Target, the PTS system cellobiose-specific IIA component from Breznakia (possibly one domain of it): MNEEIVEQAMTIILHAGNAKATVIEAMNAFVENNDVEMVKNKIDEAGKELGKAHEIQTSLLFDEMQGKDSKVGILMVHAQDHFMNAITIRDLANIMIQMAERKQ

Starting antibody Fv (heavy chain H: and light chain L:, each numbered sequentially; unprefixed residues are the target's): VH: QVQLVQSGAEVRKPGASVTVSCKTSGYTDDAGSDVWVRQAPGQGLEWMGVILLGVGKAYFAQKFKGRVTLTRDTSTSTVFMELSSLRSDDTAIYYCARTVFVLNVRHPRSIVAFWGQGTLVTVSS VL: DIVMTQSPLSLPVTPGEAASISCRSSQSVVDFNGNVLLDWYLQKPGQSPQLLIYLVSNRLTGVPHRFSGSGSGTEFTLKISRVEAEDVGVYYCMQDLAGYTFGQGTKVEIK

All structures and binding effects here are computed, and however plausible, none has been measured.

## Step 1: H:50, H:59 and L:99

H:V50I/H:Y59S/L:G99Y ranks worse than the starting design. In CDR-H2, H:Y59 hydrogen-bonds to D63 and the S59 backbone while lying against F62, D63 and Q66. Serine keeps the F62 contact and bonds only to Q66. H:I50 meets F62 as valine does, and L:Y99 adds contacts with F62, M65 and Q66, apparently too little to compensate.

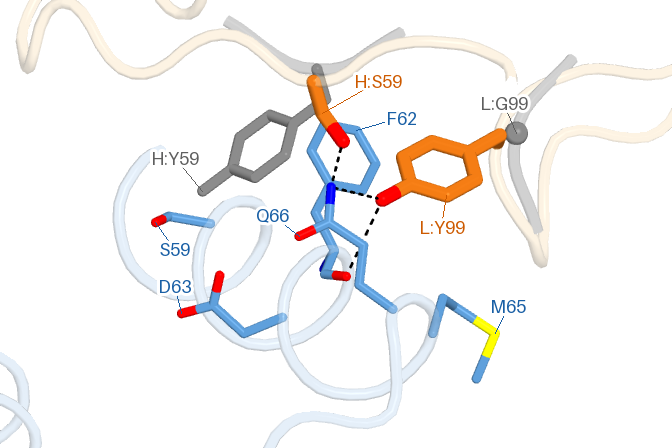
H:Y59S and L:G99Y near S59, F62, D63, M65 and Q66, with old side chains gray, new ones orange and target residues blue. The close-ups each come from a single predicted structure, whose polar contacts are dashed; the text counts only contacts that most of the models share.

## Step 2: H:31, H:110 and L:33

H:A31V/H:S110W/L:N33Y ranks better and becomes the working design. In CDR-L1, asparagine only grazes Q80, whereas the longer L:Y33 hydrogen-bonds to Q57 and Q80 and rests against Q80 and M84. In CDR-H3, H:W110 trades serine's hydrogen bond to H54 for one to the G51 backbone, and covers both residues. H:V31 retains the K52 contact. The two rings probably help by filling space, though their shares cannot be separated.

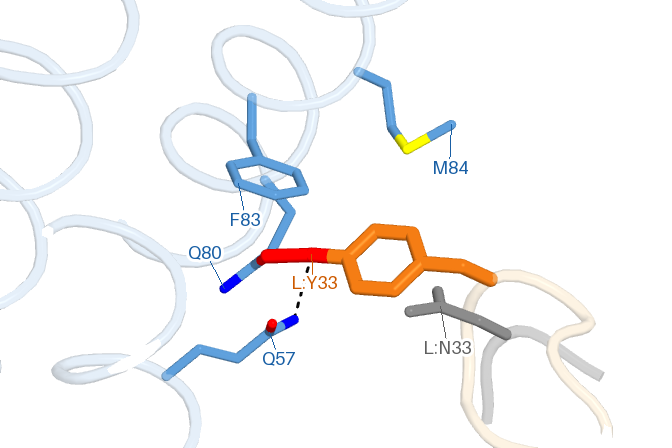
L:N33Y near Q57, Q80, F83 and M84.

## Step 3: H:103, H:106 and L:97

With H:L103V/H:R106K/L:L97A, a weaker binder is expected. Valine preserves the backbone hydrogen bond from H:103 to R90 but no longer reaches G47. The other two positions are marginal before and after, H:106 near I87 and R90, and L:97 near L61. The contacts explain this decline only partly.

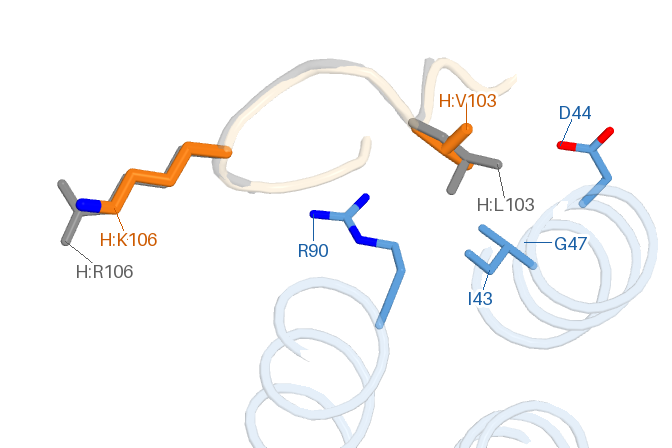
H:L103V and H:R106K near I43, D44, G47 and R90.

## Step 4: H:101, L:33 and L:98

H:F101N/L:Y33F/L:A98S ranks far worse. The H:F101 ring in CDR-H3 covers L50, G51 and H54, while asparagine offers only a hydrogen bond to H54. Lacking a hydroxyl, L:F33 loses both glutamine hydrogen bonds, and it also leaves M84. L:S98 slips away from M65. The whole pose shifts, plausibly because several anchors weaken together.

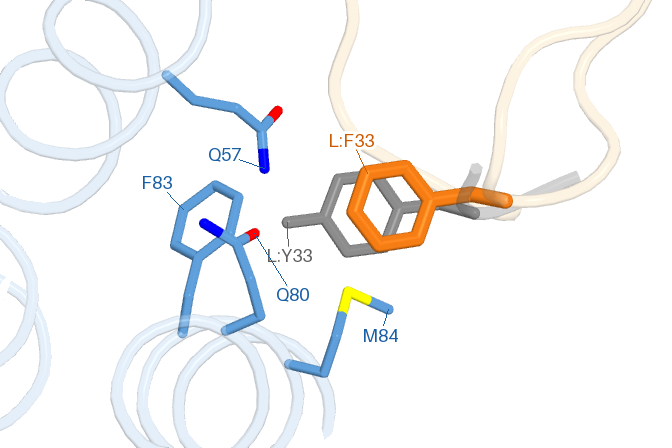
L:Y33F near Q57, Q80, F83 and M84.

## Step 5: H:31, H:109 and L:33

H:V31E/H:R109H/L:Y33D is expected to bind more weakly. H:E31 exchanges contact with K52 for a salt bridge to K48, and H:H109 lies against H54 as arginine does. The short, charged L:D33 gives up tyrosine's hydrogen bonds and its hold on M84, a loss that seems to outweigh the new ion pair.

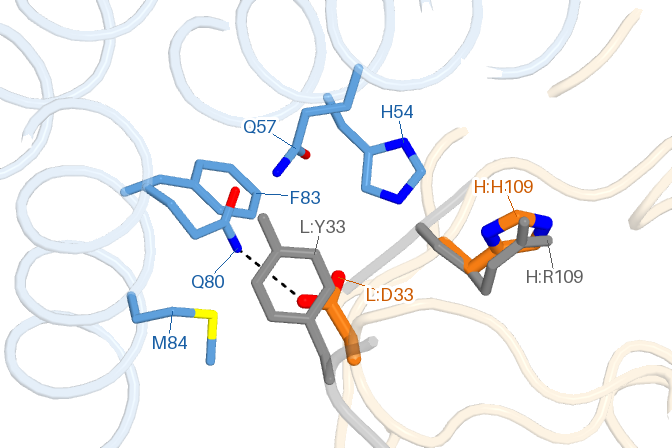
L:Y33D and H:R109H near H54, Q57, Q80, F83 and M84.

## Step 6: H:52, H:59 and H:109

H:L52V/H:Y59E/H:R109D falls far down the ranking. The variant cannot be placed reliably on the target, so its contacts are unknown. In the working design, H:L52 lies across E55, T58 and S59, H:Y59 bonds to D63, and H:R109 touches H54. Glutamate at H:59 would put a negative charge near D63, one possible cause.

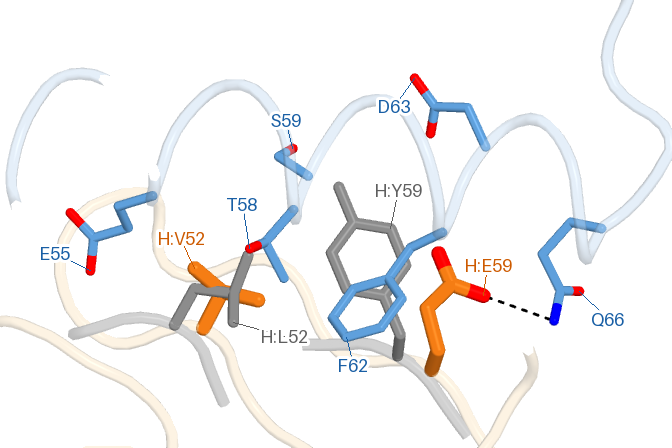
H:Y59E and H:L52V with E55, T58, S59, F62, D63 and Q66.

## Step 7: H:54, H:103 and H:109

H:G54V/H:L103T/H:R109H ranks worse. H:V54 keeps the backbone hydrogen bond to E55 and adds side-chain contact, while H:T103 retains leucine's contacts and gains a second hydrogen bond to R90. Against this, H:H109 drifts from H54, and H:H107 loses M84. Those losses may matter, but the contacts give no clear explanation.

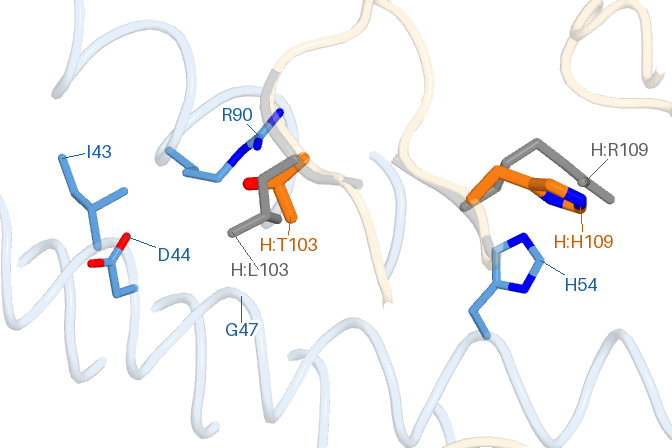
H:L103T and H:R109H near I43, D44, G47, H54 and R90.

## Step 8: H:31, H:59 and H:101

A much weaker binder is predicted for H:V31N/H:Y59T/H:F101L. H:N31 loosens from K52, H:T59 loses both of tyrosine's hydrogen bonds, and H:L101 merely brushes G47 and G51. Leucine is hydrophobic too, so the ring's size and flat shape probably matter at H:101. Elsewhere, H:W47 loses F62 and H:L52 loses T58.

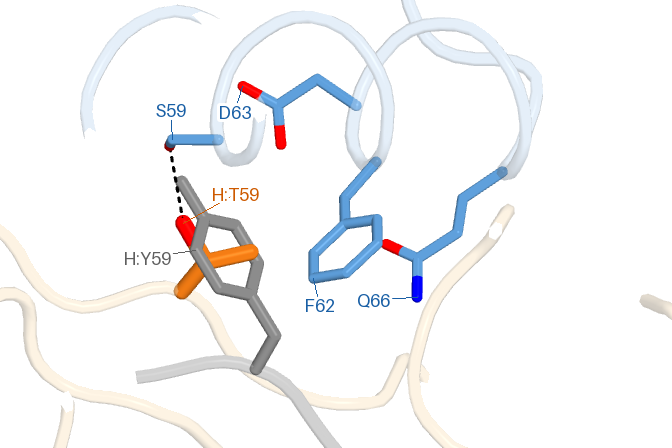
H:Y59T near S59, F62, D63 and Q66.

## Step 9: H:108, H:110 and L:33

H:P108A/H:W110D/L:Y33N ranks below the working design. Alanine gives up proline's close fit against I87. H:D110 hydrogen-bonds to H54 but cannot cover it and G51 as tryptophan does. L:N33 bonds to Q80 alone, leaving Q57 and M84. Small polar residues can supply hydrogen bonds here, yet seem poor substitutes for large rings.

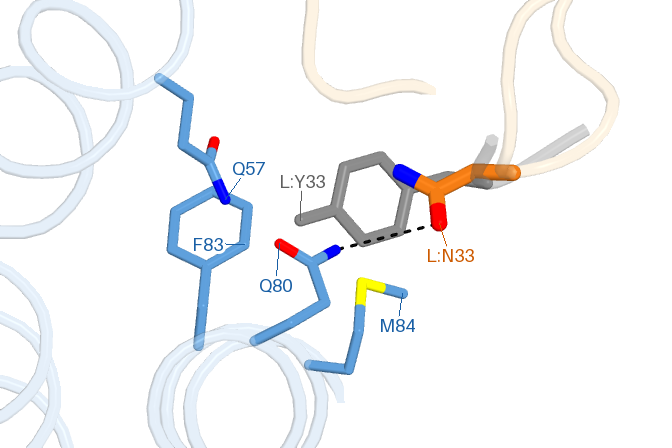
L:Y33N near Q57, Q80, F83 and M84.

## Step 10: H:32, H:103 and L:99

H:G32D/H:L103M/L:G99E is expected to be a far weaker binder. In CDR-H1, the H:G32 backbone hydrogen-bonds to E55; aspartate loses this bond and brings a like charge nearby. H:M103 rests against R90 but gives up the backbone bond to it and the G47 contact. L:E99 gains contact with F62, while H:F101 lifts off L50 and H54.

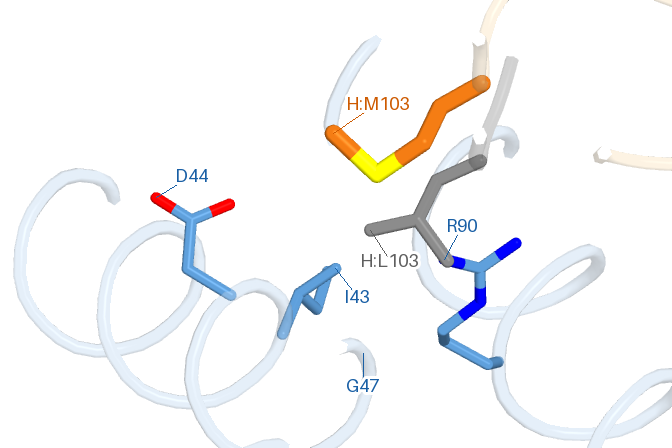
H:L103M near I43, D44, G47 and R90.

## Step 11: H:32, H:101 and H:105

H:G32R/H:F101Y/H:V105T ranks worse. H:Y101 preserves the ring's contacts and adds a hydrogen bond to H54. However, H:T105 loses the backbone bond to R90, and H:R32 loses the one to E55 despite its complementary charge. Both charges now disrupt that bond, suggesting that H:32 depends on glycine's small size or flexibility.

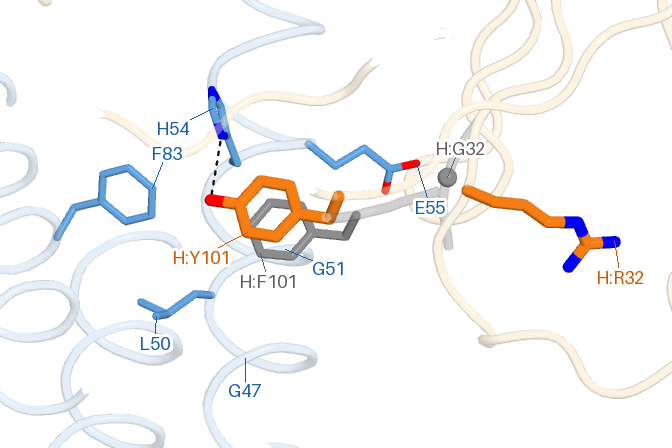
H:F101Y and H:G32R near G47, L50, G51, H54, E55 and F83.

## Step 12: H:32, H:52 and H:59

For H:G32S/H:L52H/H:Y59E, the ranking is far worse, and no dependable binding pose emerges. All three original residues engage one target helix, between E55 and Q66. As in step 6, H:L52 and H:Y59 change together, so neither can be blamed alone.

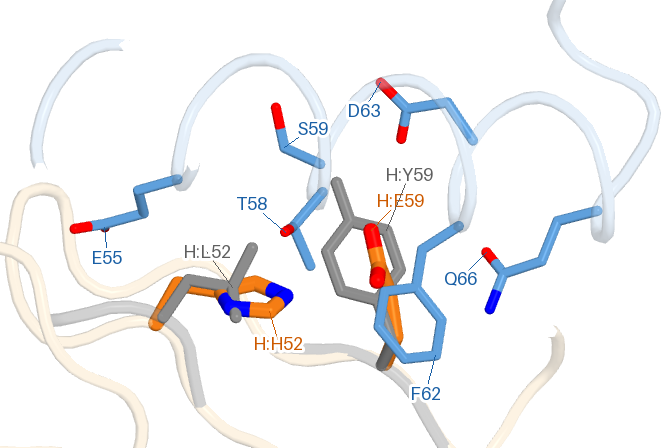
H:Y59E and H:L52H, overlaid on the working design's pose, near E55, T58, S59, F62, D63 and Q66.

## Step 13: H:32, H:53 and L:99

H:G32M/H:L53Y/L:G99S also ranks far worse. H:Y53 gains a backbone hydrogen bond to E55, but H:M32 loses one, and L:S99 remains marginal near F62. H:W110 also loses its bond to G51. Since even an uncharged side chain breaks the H:32 bond, a geometric explanation becomes more likely.

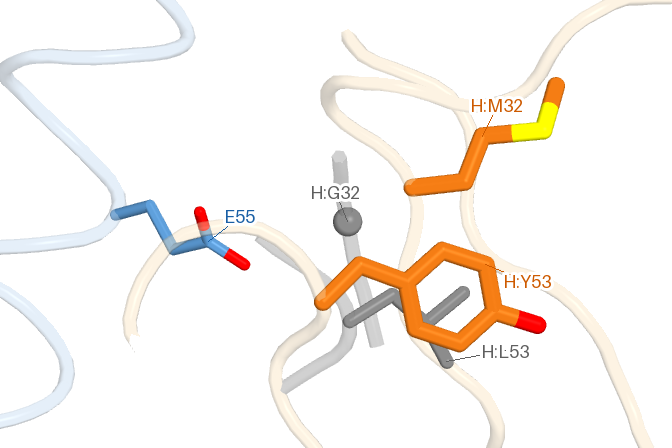
H:G32M and H:L53Y near E55.

## Step 14: H:54, H:56 and L:98

H:G54F/H:G56R/L:A98E is expected to be a stronger binder and becomes the working design. H:F54 keeps glycine's backbone bond to E55 and spreads its ring over H15, K52, E55 and I56, reaching further than valine in step 7. H:R56 makes no lasting contact, and L:E98 touches M65 as alanine does. The ring is the likeliest contributor, though it is not tested alone.

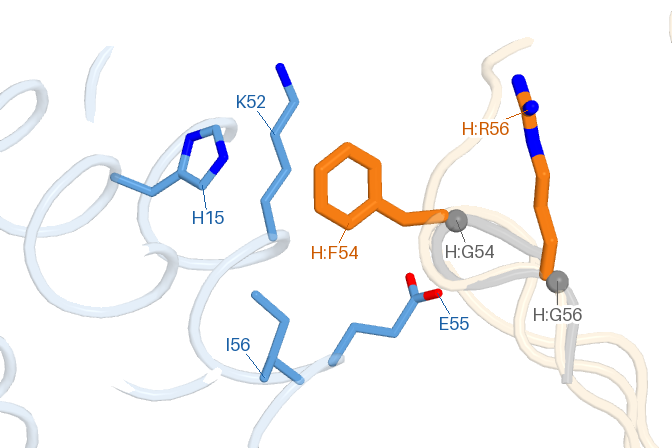
H:G54F and H:G56R near H15, K52, E55 and I56.

## Step 15: H:31, H:59 and L:100

Predicted binding is much weaker with H:V31I/H:Y59I/L:Y100W. H:I31 adds K48 to its K52 contact, and L:W100 meets F62 as tyrosine does. H:I59 keeps only F62, losing the hydrogen bonds to S59 and D63, and H:K57 loses its salt bridge to E4. Hydrophobic bulk alone appears unable to replace H:Y59.

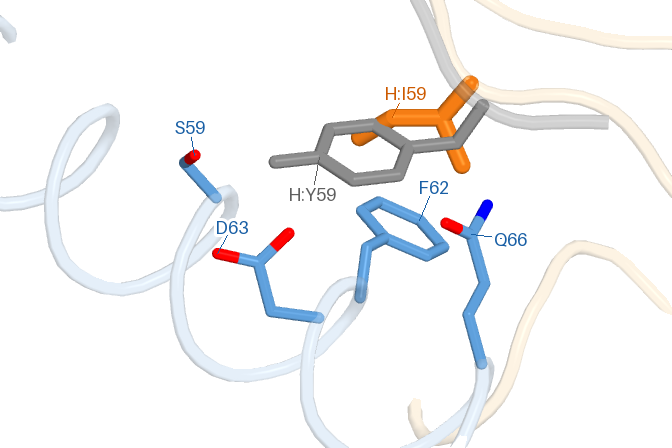
H:Y59I near S59, F62, D63 and Q66.

## Step 16: H:33, H:103 and H:106

H:S33L/H:L103T/H:R106G ranks better and is carried forward. H:T103 leaves G47 and R90 to lie against I87 and hydrogen-bond to D91. H:G106 gives up a backbone bond to R90, and H:L33 comes just within reach of E55 and T58. H:F101 gains F83 and H:P108 gains H54. Because H:L103T also appears in the lower-ranked step 7, its value probably depends on context; glycine may let CDR-H3 settle differently.

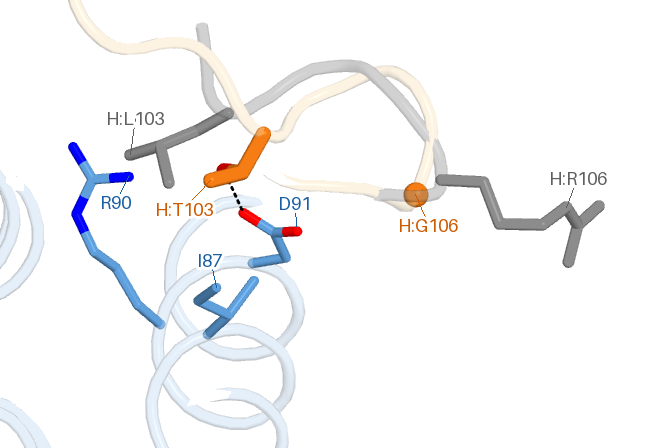
H:L103T and H:R106G near I87, R90 and D91, with the previous binder overlaid on the new pose.

## What the predictions favor

The best design combines steps 2, 14 and 16, ranks far better than the start, and has a confidently modelled interface.

Final sequences: VH: QVQLVQSGAEVRKPGASVTVSCKTSGYTDDVGLDVWVRQAPGQGLEWMGVILLFVRKAYFAQKFKGRVTLTRDTSTSTVFMELSSLRSDDTAIYYCARTVFVTNVGHPRWIVAFWGQGTLVTVSS VL: DIVMTQSPLSLPVTPGEAASISCRSSQSVVDFYGNVLLDWYLQKPGQSPQLLIYLVSNRLTGVPHRFSGSGSGTEFTLKISRVEAEDVGVYYCMQDLEGYTFGQGTKVEIK

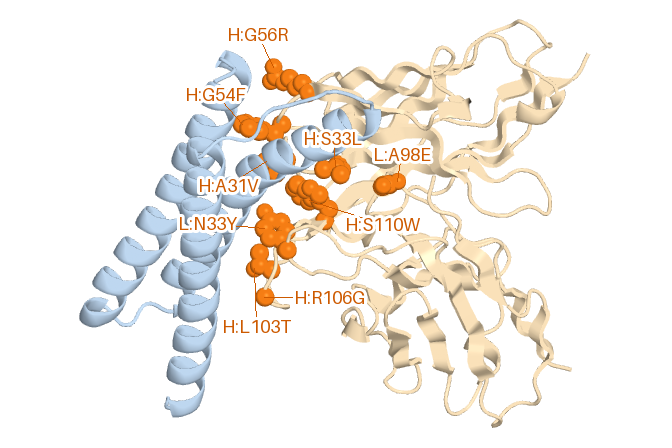
The final complex, with the target pale blue, the binder pale orange and side chains that differ from the start as orange spheres.

The predictions favor large aromatic side chains against this target's helices. Tyrosine suits H:59, bonding to S59 and D63 beside F62, and L:33, bonding to Q57 and Q80 beside M84. H:F101 and H:W110 cover G51 and H54, where the target's glycine leaves room for rings, and H:F54 extends the interface to H15.

E55 is held by backbone hydrogen bonds from H:32 and H:53 to H:55, with glycine preferred at H:32. Around this core, the models support H:V31 against K52, H:L52 against T58 and S59, and H:P108 against F83, M84 and I87. H:T103 with H:G106 allows a bond to D91, while H:D29 and H:K57 pair with K48 and D63.

The changes to avoid are adding a side chain at H:32, replacing either tyrosine, shrinking the rings at H:101 or H:110, and placing an acid near E55 or D63. Since mutations always come in threes, these preferences are inferred from recurring patterns.